Researcher: The target is an mRNA-degrading endonuclease from Micromonosporaceae, the toxin of a MazEF module, with this sequence: MMTSSPVVQGGIYWVTDTDISLPPNHDRKTHPRRPVVVLTGPDTNSHAGWRFVLVAPISSESTRKTVYCVKLSAGEGNVASKCWVRVPAVQPLMKDQLTDMIGILPAQRLEEIQARLWQYLGLVDLDEPTQ

The starting design is a 94-residue helical minibinder: QSEREELLRVHSLILVLQMEQVEAAARAPPGETEEERRERERDVAHLRRNYDAAYRLFIEQLREEQPGKSEEEIVALLQAAYAEAVDSRRARRQ

What is the site like?

Modeller: The target offers a largely hydrophobic surface around Trp50, Phe52, Leu54, Val90 and Pro92. The site also includes a more polar stretch from Ser21 to Asp27, and residues from Trp118 to Asp125 near the target's C-terminus. All structures and outcomes here are computed, with no measurements behind them.

Researcher: What does L8V do in the binder's first helix?

Modeller: The starting design has no reliable placement on the target, so its Leu8 has no assignable partners. Predicted affinity stays about level. The valine variant cannot be placed either, and the start remains the parent sequence, the design on which the next edit is made.

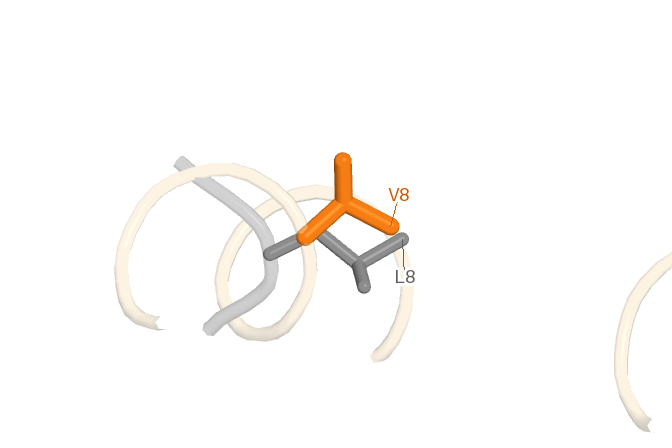
L8V, with the old binder overlaid on the new pose and no target residue near enough to draw; close-ups show old side chains in gray, new ones in orange and target residues in blue. Here and below, any dashes link polar atoms that lie close in one sampled model; only those that persist from model to model count as bonds in the text.

Researcher: And R4L, one turn earlier?

Modeller: The contacts of binder Arg4 are likewise unknown. This variant is predicted to bind worse and is dropped. Its placement is still uncertain, leaving no structural explanation.

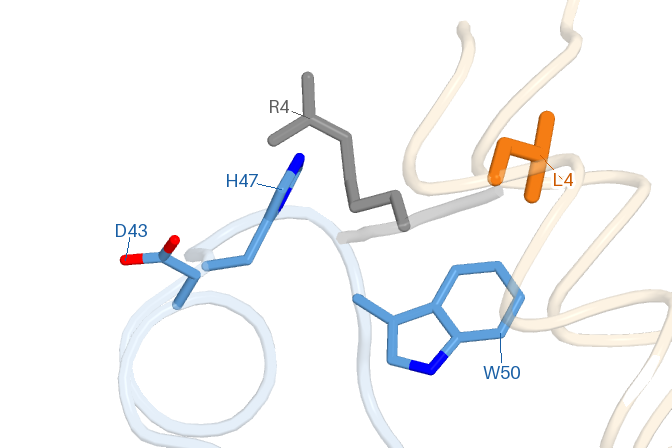
R4L with target Asp43, His47 and Trp50.

Researcher: What about L57I in the second helix?

Modeller: Binder Leu57 also has no dependable contacts to describe. The edit is expected to enhance affinity greatly and enters the parent sequence. The binder now has a defined position, with Ile57 against target Phe52, Pro92, Leu93 and Met94. Isoleucine is the same size as leucine but branches nearer the backbone, so its shape probably suits this hydrophobic patch better.

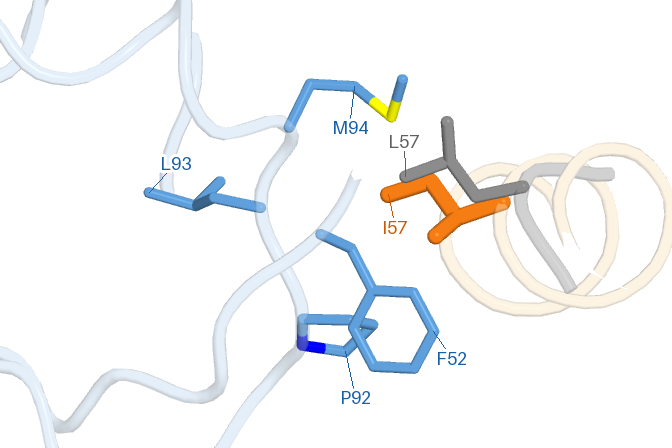
L57I with target Phe52, Pro92, Leu93 and Met94.

Researcher: How does E64S fare, further along that helix?

Modeller: Binder Glu64 forms a salt bridge with target Arg51. The variant is predicted to bind about as well, so the parent sequence stands. Serine only grazes target Gly49 and Arg51, suggesting that the salt bridge adds little.

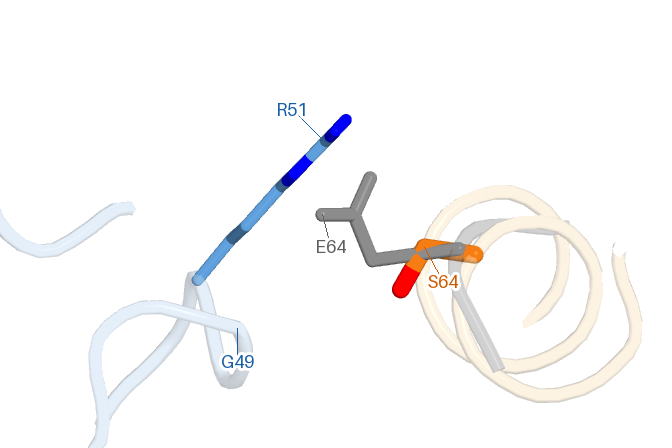
E64S beside target Gly49 and Arg51.

Researcher: What happens with H46W, also in the second helix?

Modeller: Binder His46 rests against target Asn25 and hydrogen-bonds to it. Tryptophan is expected to reduce affinity and is not kept. It touches target Thr18, Ser21, Asn25 and Arg28 and bonds to the Ile20 backbone. Elsewhere, binder Leu13 reaches target Leu121, while binder Glu3 loses its hydrogen bond to the backbone of target Gly41. The bulky ring may shift the binder, though the contacts give no clear cause.

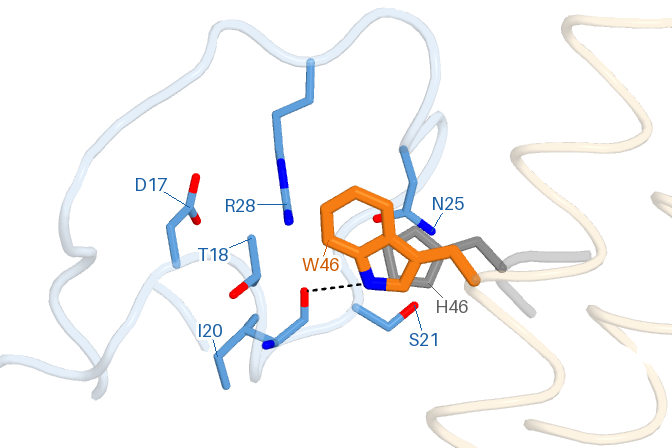
H46W among target Asp17, Thr18, Ile20, Ser21, Asn25 and Arg28.

Researcher: And R4E together with L8K?

Modeller: In the binder's first helix, both old residues lie against target Trp50, and Arg4 also meets target His47. The variant is predicted to bind far worse and is discarded. It has no reliable placement. Putting a charge where leucine covered an aromatic ring could be costly, as could reversing the charge at position 4, but the effects cannot be separated.

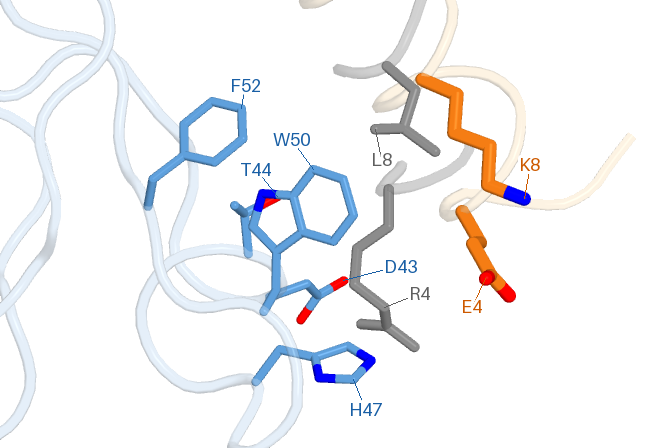
R4E and L8K with target Asp43, Thr44, His47, Trp50 and Phe52.

Researcher: What about pairing H46E with Q61Y in the second helix?

Modeller: Binder His46 bonds to target Asn25. Binder Gln61 hydrogen-bonds to the backbone of target Gly49 and Arg51 and lies against Trp50 and Phe52. Together the edits are expected to reduce affinity, so neither stays.

Glu46 keeps the Asn25 bond and adds a salt bridge to target Arg28, but Tyr61 retains only the Trp50 contact. Binder Arg4 loses target His47 and Trp50, and binder Leu7 loses target Phe52, although binder Leu13 gains target Leu121. The lost backbone bonds and packing plausibly outweigh the gains, without either edit being clearly responsible.

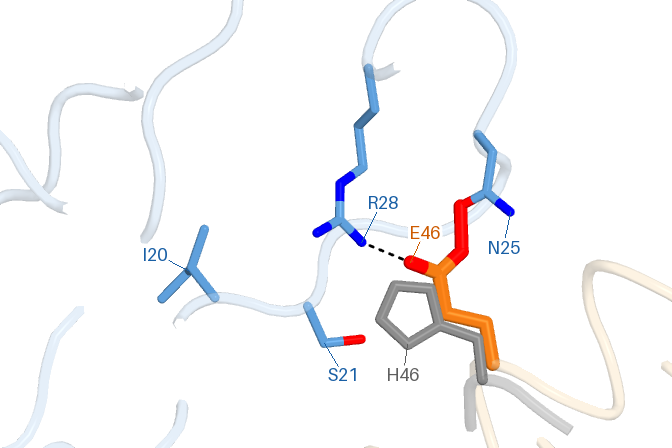
H46E with target Ile20, Ser21, Asn25 and Arg28.

Researcher: Back at position 64, what does E64V do?

Modeller: It again removes the glutamate that pairs with target Arg51. Expected affinity hardly moves, and the parent sequence is unchanged. Valine sits against target Gly49. With serine also tolerated, this position seems undemanding.

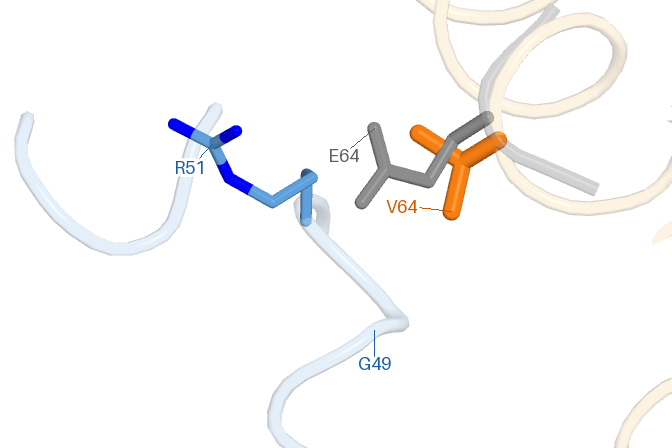
E64V beside target Gly49 and Arg51.

Researcher: How about A54G with Q61R?

Modeller: Binder Ala54, in the second helix, touches target Pro92, while binder Gln61 bonds to the backbone of target Gly49 and Arg51. Predicted binding is far worse, and both edits are rejected. No dependable arrangement remains. Glycine may remove packing and loosen the helix, and arginine may fit poorly near target Arg51; either could contribute.

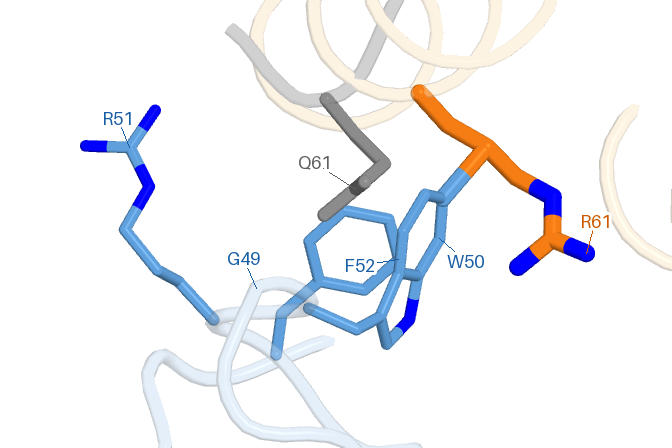
Q61R with target Gly49, Trp50, Arg51 and Phe52.

Researcher: And A54L alone?

Modeller: This replaces the methyl group facing target Pro92. The edit is expected to reduce affinity sharply, so alanine stays. The variant cannot be placed with confidence, perhaps because the helix runs too close to the proline to admit leucine.

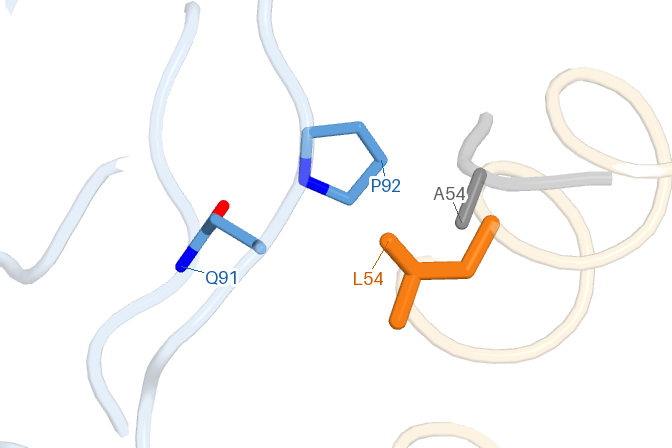
A54L beside target Gln91 and Pro92.

Researcher: What follows from I14M plus D43L?

Modeller: In the binder's first helix, Ile14 contacts target Leu54 and Val90. In its second, Asp43 hydrogen-bonds to the backbone of target Asn25 and His26 and to the His26 side chain. This variant is predicted to bind far worse and is set aside. Its position on the target becomes uncertain. Leucine cannot make those bonds, and flexible methionine may pack less snugly, but neither edit is isolated.

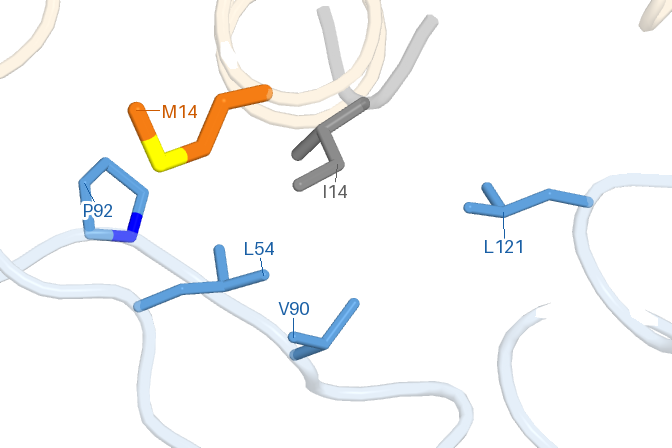
I14M with target Leu54, Val90, Pro92 and Leu121.

Researcher: What does R92E do in the third helix?

Modeller: Binder Arg92 hydrogen-bonds to the backbone of target Gly122 and touches both Gly122 and Leu123. With glutamate the design is predicted to bind worse, so arginine remains. Glu92 only touches Gly122, probably because it cannot donate the hydrogen bond. Binder Glu3 also loses its backbone bond to target Gly41, while binder Gln21 gains one to target Pro88.

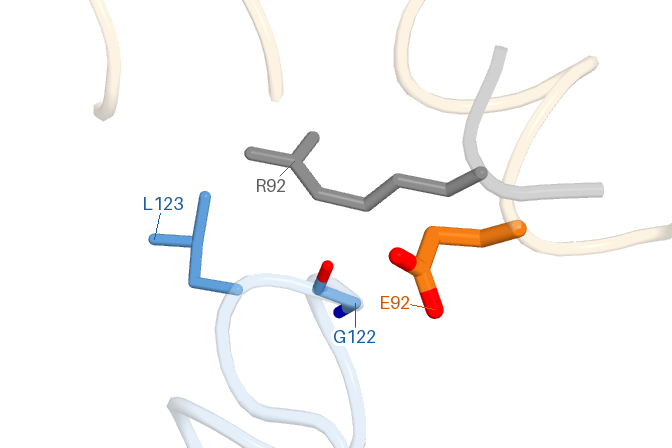
R92E beside target Gly122 and Leu123.

Researcher: And H11L in the first helix?

Modeller: Binder His11 sits against target Phe52 and Pro92. The variant is predicted to bind far better and becomes the parent sequence. Leucine has the same partners, so the likely benefit is chemical: a nonpolar side chain covers them without burying histidine's polar nitrogens. Elsewhere, binder His46 gains contact with target Ser21, and binder Glu3 loses its bond to target Gly41, which therefore looks dispensable.

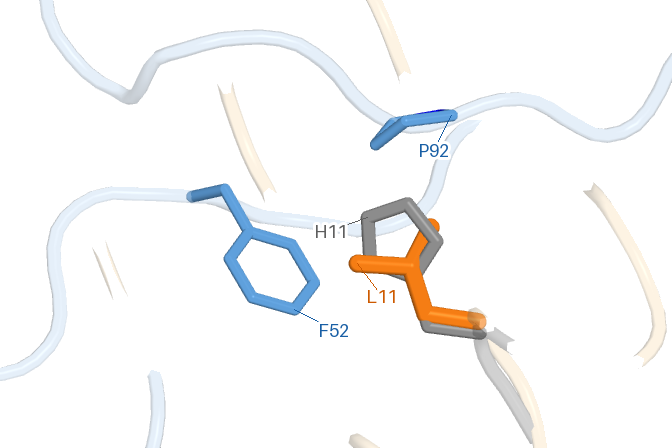
H11L with target Phe52 and Pro92.

Researcher: What about A53R in the second helix?

Modeller: Binder Ala53 has no consistent contact with the target. Predicted affinity is essentially unchanged, and the edit is not carried forward. Arginine hydrogen-bonds to target Gln91 and the Pro92 backbone, but the cost of ordering and desolvating a long side chain may cancel that gain.

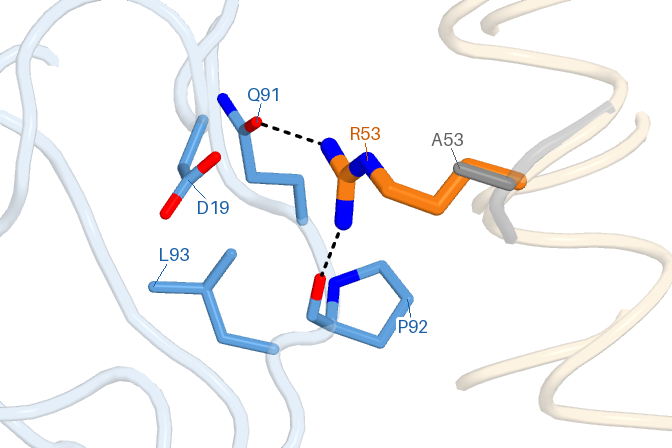
A53R with target Asp19, Gln91, Pro92 and Leu93.

Researcher: How do H46D and N50M fare together?

Modeller: These binder residues are a turn apart. His46 touches target Ser21 and bonds to target Asn25, while Asn50 touches and bonds to that same serine. The pair is expected to enhance affinity, and both join the parent sequence.

Asp46 nestles against target Pro23, Pro24 and Asn25, hydrogen-bonding to the backbone of Asn25 and His26 and to the His26 side chain. Met50 covers target Ser21 and Pro23. Binder Arg42 replaces Glu39 against target His26, binder Asp43 loses its backbone bond to target Asn25, and binder Arg4 gains a bond to target His47. A short acceptor beside a nonpolar neighbour appears to suit this stretch, though the credit cannot be divided.

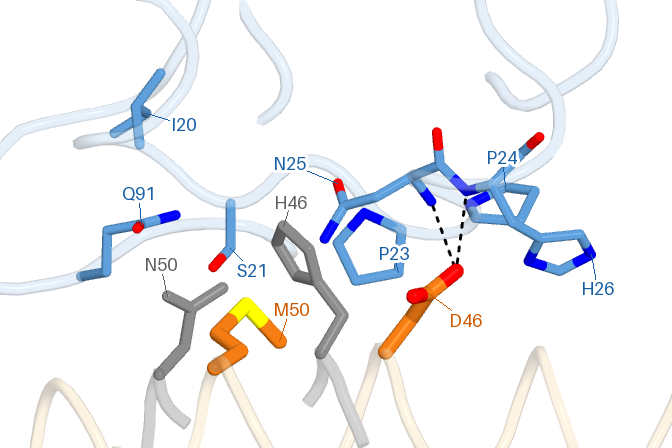
H46D and N50M with target Ile20, Ser21, Pro23, Pro24, Asn25, His26 and Gln91.

Researcher: What does L7Y do in the first helix?

Modeller: Binder Leu7 contacts target Thr40, Thr44, Trp50, Phe52 and Leu54. The variant is predicted to bind similarly, so leucine stays. Tyrosine gives up the two aromatic partners but bonds to the backbone of target Gly41. Binder Glu3 and Arg4 gain contacts with target Thr44, and binder Val10 with target Leu54. It looks like an even trade.

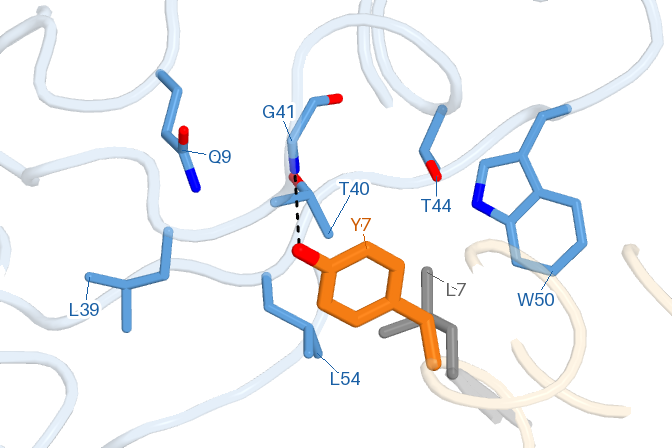
L7Y among target Gln9, Leu39, Thr40, Gly41, Thr44, Trp50 and Leu54.

Researcher: And R4Q?

Modeller: Binder Arg4 lies against target His47 and Trp50 and bonds to the histidine. Little change in affinity is expected, and the parent sequence holds. Glutamine touches both rings and bonds to target Thr44 instead, while binder Glu39 gains a bond to target His26. A positive charge seems unnecessary at position 4.

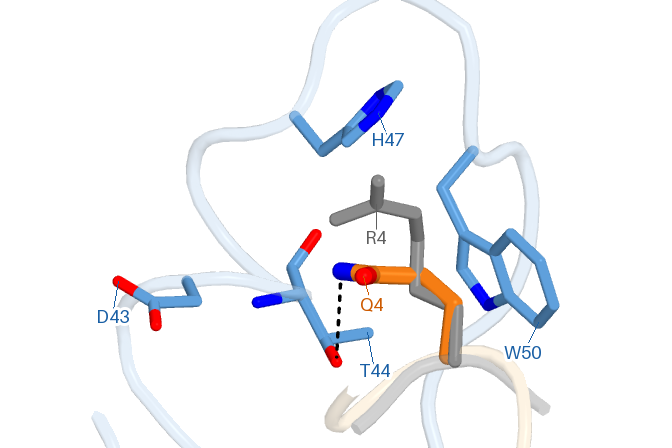
R4Q with target Asp43, Thr44, His47 and Trp50.

Researcher: What about Q18F, further along the first helix?

Modeller: Binder Gln18 only brushes target Val90 and Gln91. Phenylalanine is expected to reduce affinity and is not adopted. It rests on Gln91, but binder Leu7 and Leu8 lose target Phe52, and binder Asp46 loses its backbone bond to target His26. The ring may nudge the binder away from more useful contacts.

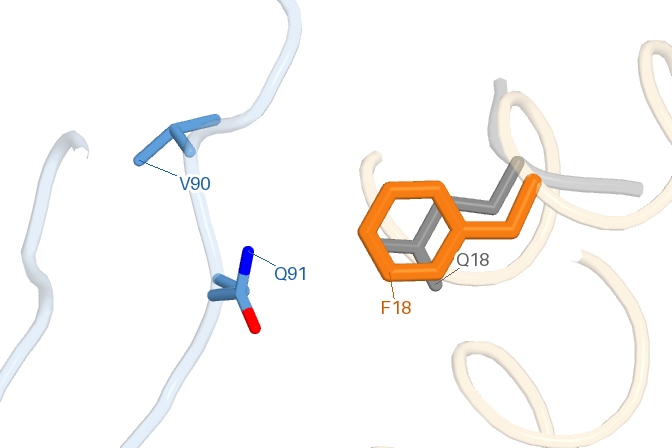
Q18F beside target Val90 and Gln91.

Researcher: Which design comes out best overall?

Modeller: The one carrying H11L, H46D, N50M and L57I. It has a confidently modelled interface and is predicted to bind far better than the start. Its sequence is: QSEREELLRVLSLILVLQMEQVEAAARAPPGETEEERRERERDVADLRRMYDAAYRIFIEQLREEQPGKSEEEIVALLQAAYAEAVDSRRARRQ

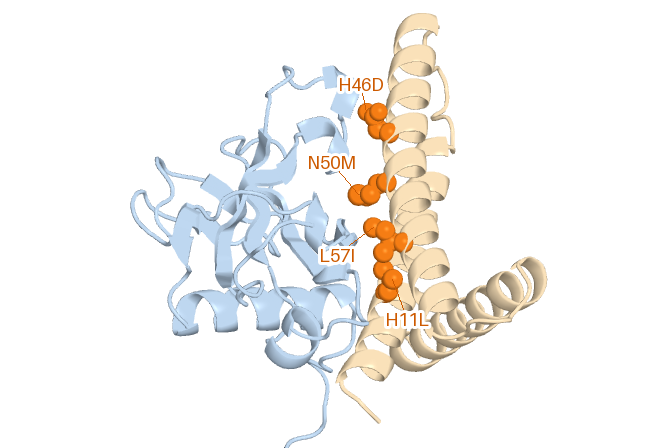
The final complex, with the target pale blue, the binder pale orange and side chains that differ from the start as orange spheres.

Researcher: So what does this target want from a binder?

Modeller: The predictions favor closely fitting nonpolar side chains over target Phe52 and Pro92: leucine at binder position 11, isoleucine at 57 and a small alanine at 54. Binder Leu7, Leu8 and Ile14 extend that surface across target Trp50, Leu54 and Val90.

Around this core, they favor polar groups that reach the target's backbone. Binder Gln61 does so at target Gly49 and Arg51, and binder Asp46 at target Asn25 and His26, accompanied by binder Met50 against target Pro23. Arginine is preferred over glutamate at binder position 92, where it pairs with target Asp125 in the final design. Binder position 64 is tolerant, and extra hydrogen bonds from 53 bring no predicted gain.

The predictions argue against leucine at 54 and bulky aromatic rings at 18 or 46. Less certainly, since the evidence comes from paired edits, they also discourage putting a charge at 8 or giving up the backbone-binding side chains at 43 and 61.